Researcher: This site mixes aromatic and aliphatic side chains with polar groups along its strands and loops. How does a binder cover the greasy parts without stranding hydrogen-bonding groups? The target is a twin-arginine translocation signal domain-containing protein from Faecalibacterium, possibly a single domain of it.

Target: MKHTPPRKISRRTFLKTGAVAAAVMACAGTLSACWVQPDGNSDIVVTEKIKTIEGVKYTMSVDIITGINFNLNAEAGEGVAAPIFDENKFSVSFYSDKKKGYYIQDAKADSFTFNKENGSCWGRISSSTVENAAGIGFVDSDFTTNDRVEVKYQLAPGKNIIWKIRLESTATTTVR

Starting nanobody: EVQLVESGGGLVQAGGSLRLSCVASGITISNNPMAWYRQPPGNERDWVATILGDSTSYADSVKGRFTVSRDNAKNTLYLQMNSLEPEDTATYYCWDNNNHIWGQGTLVTVSS

Modeller: Every structure and binding verdict here comes from computation, not experiment. Numbering is sequential along each chain, rather than by an antibody scheme. Mutations are always in the binder, and each round is compared with the reference, the best design so far.

Researcher: What do p.Gly53Ser and p.Ser55Phe do in CDR2?

Modeller: They bring a large predicted loss, with no reliable pose. Gly53 originally grazes target Asn115, and Ser55 hydrogen-bonds to the target's Phe114 backbone. Phenylalanine lacks serine's hydroxyl, but either mutation could be responsible.

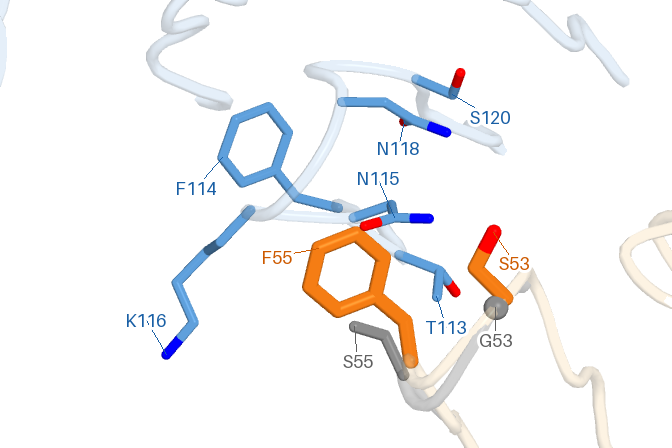
Mutations p.Gly53Ser and p.Ser55Phe are laid onto the reference pose near Phe114 and Asn115, with old side chains gray, new ones orange and target residues blue. Here and below, any dashes link polar atoms that lie close in one sampled model; the text counts only contacts that most of the models share.

Researcher: And p.Gly53Ser with p.Ser57Ala?

Modeller: Computed binding drops sharply, and the placement is again uncertain. Alanine removes the hydroxyl of Ser57, a residue that hydrogen-bonds to target Thr113 and the Phe112 backbone. The shared p.Gly53Ser could also explain both results.

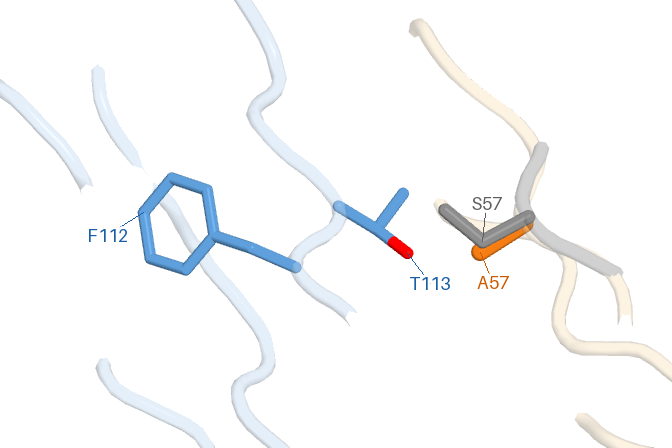
Mutation p.Ser57Ala is overlaid on the reference pose beside Phe112 and Thr113.

Researcher: What about p.Trp95Tyr and p.Asn97Trp in CDR3?

Modeller: The pair is far inferior by the score. In the reference, Trp95 rests against target Ile65 and Asn97 against target Trp122. Without a dependable pose, the new rings' contacts are unknown.

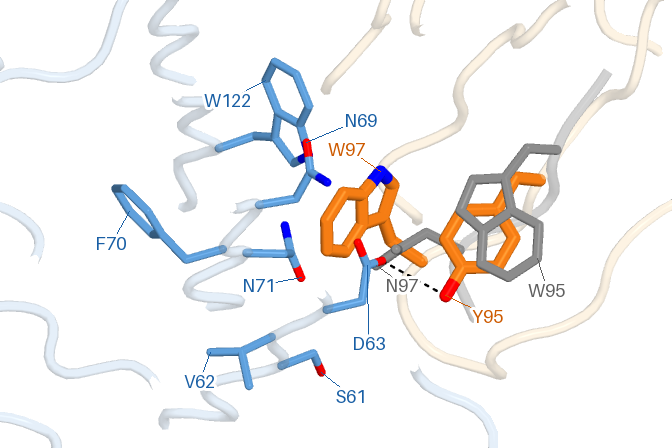
Mutations p.Trp95Tyr and p.Asn97Trp appear with Asp63, Asn69 and Trp122.

Researcher: How do p.Thr50Arg and p.Ser57Gly fare in CDR2?

Modeller: A large predicted loss follows, and no convincing complex forms. Thr50 lies against target Trp122, where a long, charged arginine may not fit, while glycine gives up Ser57's hydroxyl.

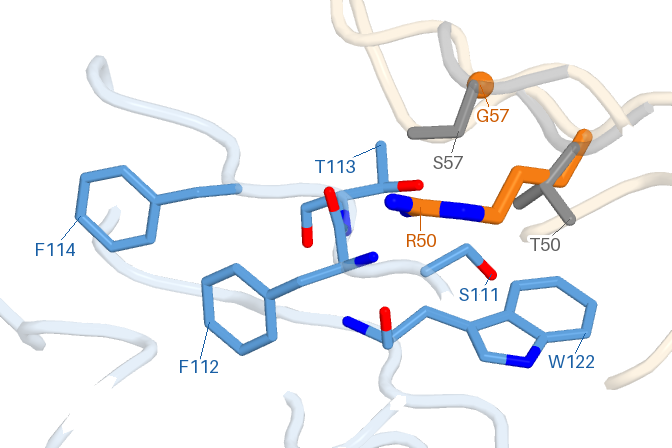
Mutations p.Thr50Arg and p.Ser57Gly are superimposed on the reference pose near Phe112, Thr113 and Trp122.

Researcher: Suppose that loop takes p.Leu52Ile and p.Asp54Met.

Modeller: Computed binding goes far down, leaving the pose unresolved. Leu52 nestles among target Thr113, Asn115, Ser120 and Cys121, where isoleucine's earlier branching might fit poorly. Methionine removes Asp54's like-charge pairing with target Glu117, but any benefit is hidden.

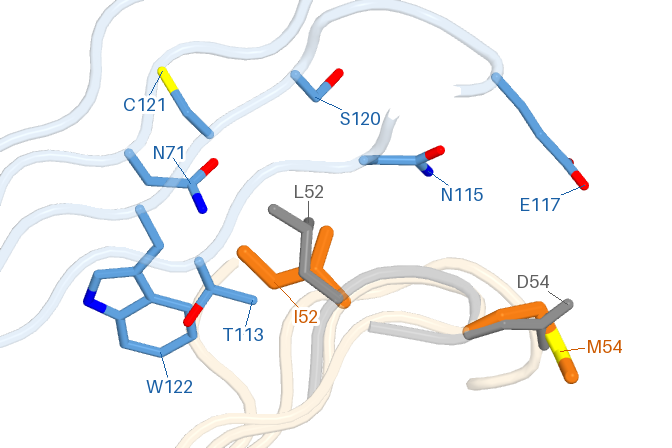
Mutations p.Leu52Ile and p.Asp54Met are placed on the reference pose by Asn115, Glu117 and Cys121.

Researcher: What happens with p.Asn31Lys in CDR1 and p.Asn97Phe?

Modeller: That is a predicted gain, and it becomes the reference. Phe97 keeps the contact with target Trp122 and adds Asn69, while Lys31 brushes target Asn73, where asparagine had no stable partner. The ring plausibly covers more surface, though neither mutation is isolated. Binder Trp47 also reaches Trp122 as Pro33 and Ala35 leave it.

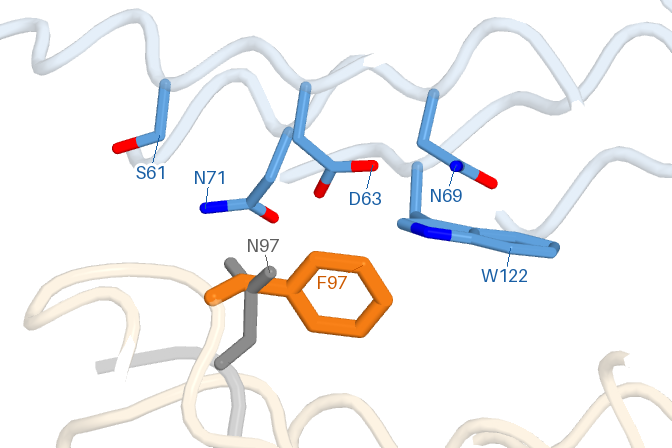
Mutation p.Asn97Phe is drawn with Asn69 and Trp122.

Researcher: From there, p.Thr56Val in CDR2 and p.His100Leu in CDR3?

Modeller: The variant is inferior by the score. Position 56 only skims target Thr113 either way. His100 hydrogen-bonds to target Glu168 and Thr170 and contacts Ala171, whereas leucine merely grazes the first two. Losing those polar bonds is the likelier cause.

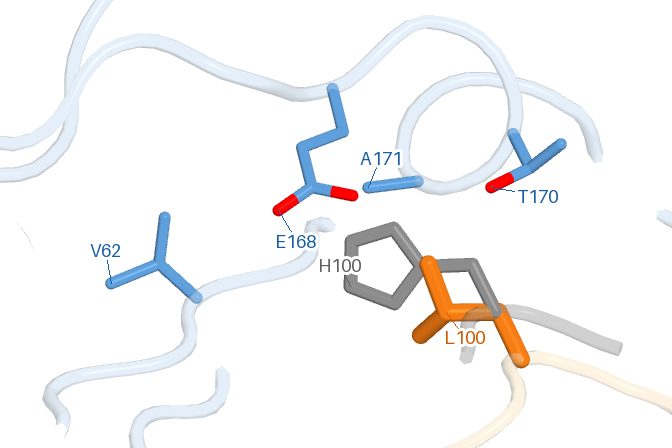
Mutation p.His100Leu is shown beside Glu168, Thr170 and Ala171.

Researcher: And p.Trp95Asn with p.His100Val?

Modeller: The predicted loss is large, with no trustworthy pose. Valine cannot make His100's side-chain hydrogen bonds, and asparagine replaces the ring lying against target Ile65. Their shares cannot be separated.

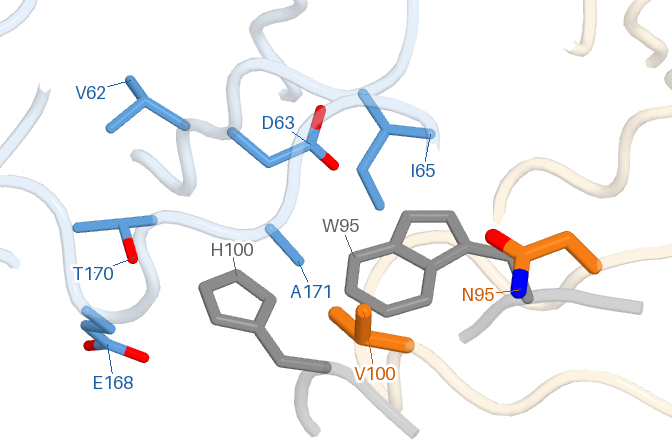
Mutations p.Trp95Asn and p.His100Val appear near Ile65, Glu168 and Thr170.

Researcher: What of p.Pro33Arg in CDR1 with p.Phe97Tyr?

Modeller: Computed binding falls steeply, and the binder finds no settled position. The reference has Pro33 against target Asn71, and Phe97 against Asn69 and Trp122. Burying a charge or an extra hydroxyl there could be costly.

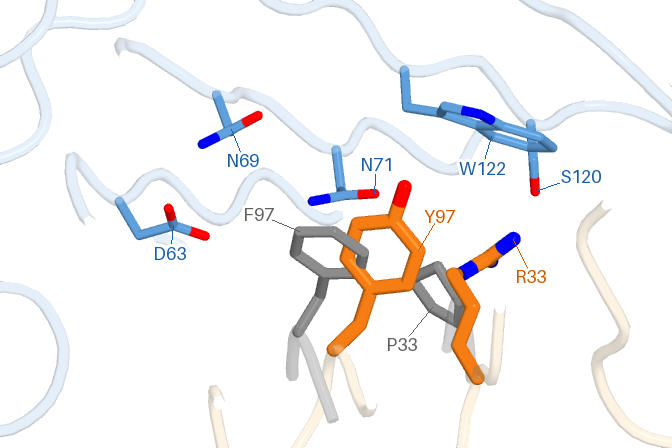
Mutations p.Pro33Arg and p.Phe97Tyr are displayed with Asn69, Asn71 and Trp122.

Researcher: How about p.Pro33Val and p.Trp95His?

Modeller: This pair is far superior by the score and becomes the reference. Val33 keeps target Asn71 and adds Trp122. His95 gives up Ile65 and only lightly meets target Asp63. Meanwhile, binder Phe97 leaves Trp122 and gains target Ser61, Val62 and Phe70. The two mutations together may let that ring settle more fully against the strands.

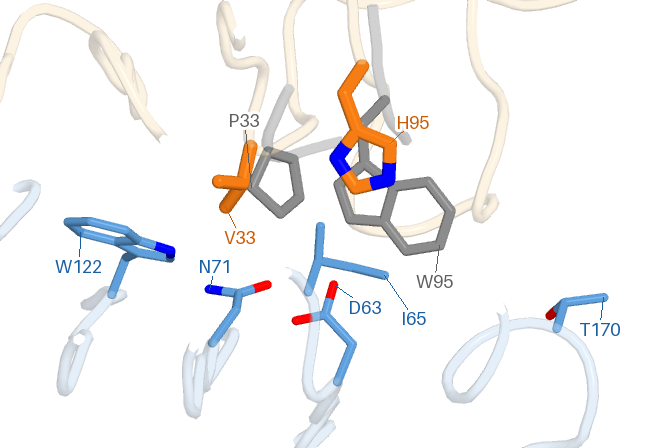
Mutations p.Pro33Val and p.Trp95His are seen with Asp63, Ile65, Asn71 and Trp122.

Researcher: What follows from p.Lys31Asn and p.His100Arg?

Modeller: Computed binding is about level, so the reference stays. Asn31 loses the faint touch on target Asn73. In this reference, His100 hydrogen-bonds to target Glu168 and leans on Thr170. Arginine forms a salt bridge with Glu168 and hydrogen bonds to Thr170 and the Val62 backbone, but approaches the target's positive Lys49, which may offset them.

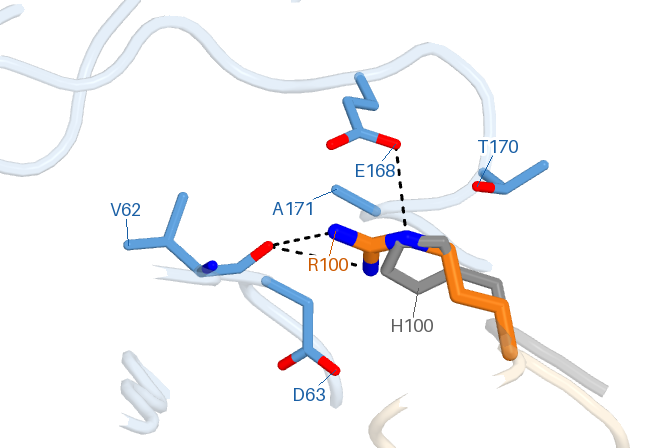
Mutation p.His100Arg is drawn near Val62, Glu168 and Thr170.

Researcher: Take p.Ser55Ala with p.Asn98Lys, in CDR3.

Modeller: They give a predicted loss. Ala55 still touches target Thr113 but loses the hydrogen bond to the Phe114 backbone. Asn98 hydrogen-bonds to target Asn71, while lysine finds no lasting partner. Either missing bond could matter.

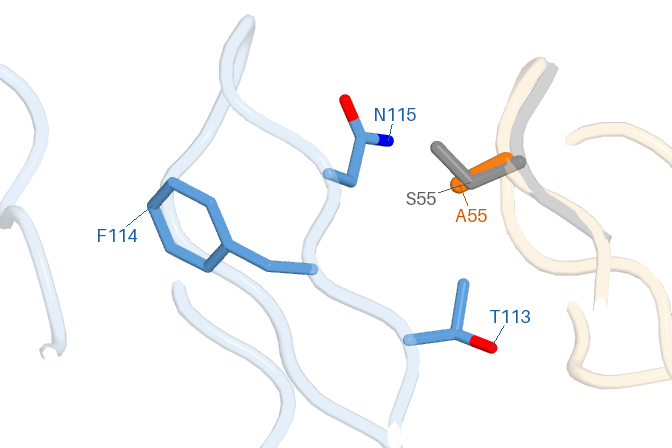
Mutation p.Ser55Ala appears beside Thr113 and Phe114.

Researcher: And p.Leu52Pro with p.His100Tyr?

Modeller: By the score, the result is much inferior. Pro52 trades target Asn115, Ser120 and Cys121 for Thr113 and Trp122, and binder Ser55 loses its bond to Phe114, suggesting a displaced CDR2. Tyr100 hydrogen-bonds to the target's Val62 backbone in place of Glu168.

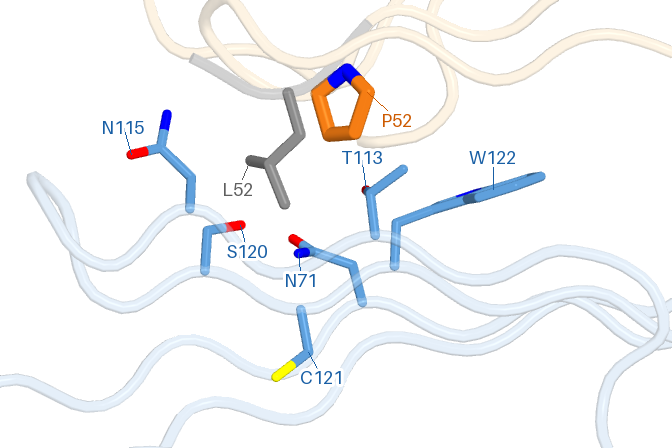
Mutation p.Leu52Pro is shown among Thr113, Asn115, Cys121 and Trp122.

Researcher: What do p.Ser57Gly and p.Asn98Val do?

Modeller: Computed binding goes down a long way. Ser57 by now makes only light contacts with target Ser111, Phe112, Thr113 and Trp122, and glycine retains just Thr113. Val98 cannot keep the hydrogen bond to target Asn71, and binder His100 loses its bond to Glu168, so the disturbance seems to spread along CDR3.

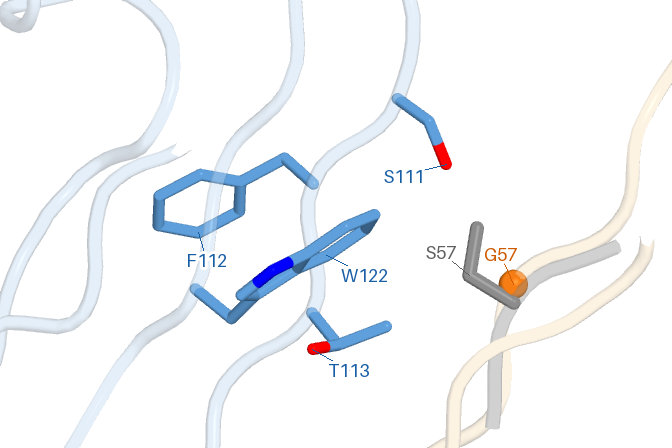
Mutation p.Ser57Gly is pictured with Ser111, Phe112, Thr113 and Trp122.

Researcher: And p.Ser57Asn with p.Asn98Tyr?

Modeller: It is a large predicted loss. Asn57 gains a hydrogen bond to the target's Phe112 backbone, but Tyr98 swaps the Asn71 bond for contact with target Thr59 and Asn73. Binder His100 again loses its Glu168 bond. The new contacts apparently do not compensate.

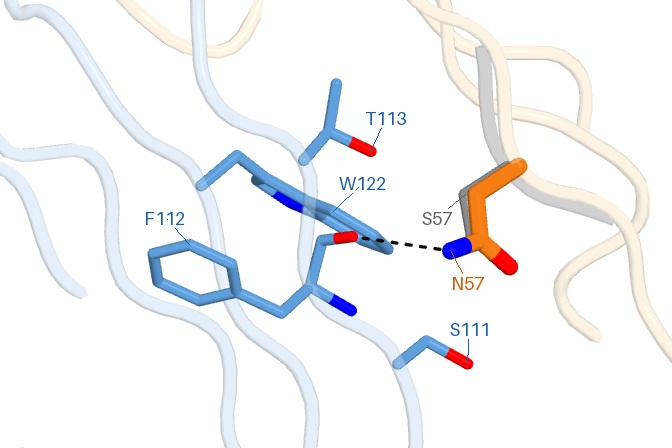
Mutation p.Ser57Asn is displayed near Phe112 and Thr113.

Researcher: What about p.Val33Leu with p.Asn98Lys?

Modeller: That combination is far inferior by the score. Leu33 keeps target Asn71 and Trp122, but Lys98 again forfeits the Asn71 hydrogen bond. Binder Phe97 loses target Val62 and Asn69, and binder Tyr37 loses Ile65. The bulkier leucine may push its neighbors away.

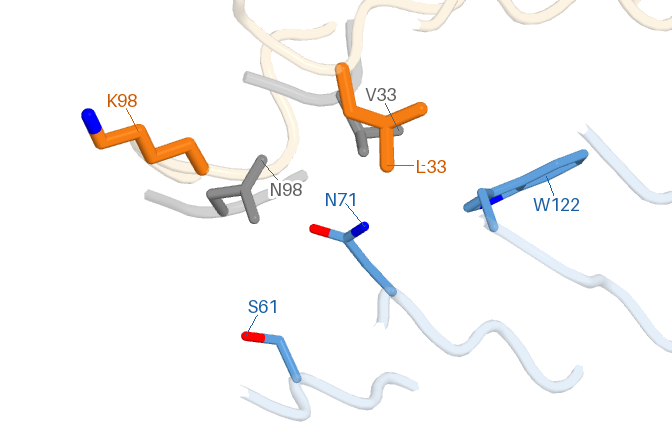
Mutations p.Val33Leu and p.Asn98Lys appear with Ser61, Asn71 and Trp122.

Researcher: Which design comes out best overall?

Modeller: The one carrying p.Asn31Lys, p.Pro33Val, p.Trp95His and p.Asn97Phe. It is far superior to the start by the score, with a confidently predicted interface.

Final nanobody: EVQLVESGGGLVQAGGSLRLSCVASGITISKNVMAWYRQPPGNERDWVATILGDSTSYADSVKGRFTVSRDNAKNTLYLQMNSLEPEDTATYYCHDFNNHIWGQGTLVTVSS

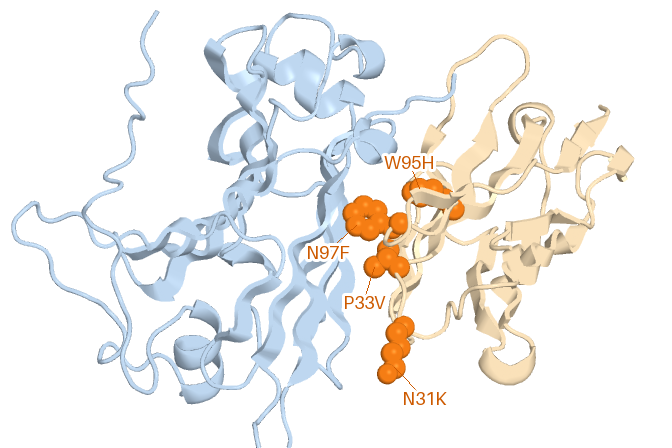
The whole final complex has the target in pale blue, the binder in pale orange and side chains that differ from the start as orange spheres.

Researcher: So what does this target want from a binder?

Modeller: The predictions favor well-fitted nonpolar contacts bordered by hydrogen bonds. Binder Val33, Trp47 and Thr50 cover target Trp122, Leu52 sits by Asn115, Ser120 and Cys121, and Phe97 spans Ser61 to Asp63 and Asn69 to Asn71. Framework Tyr37 and Trp102 cover target Ile65, and position 95 can be histidine, at least alongside Val33.

For polar contacts, they favor binder Ser55 at the Phe114 backbone, Asn98 at Asn71, and histidine or arginine at 100 facing Glu168. They also favor keeping Gly53 and Ser57. They disfavor arginine at 33 or 50, leucine at 33, larger rings at 97, purely nonpolar side chains at 100, and the replacements tried at 52 and 98. All mutations come in pairs, so these single-position preferences remain inferences.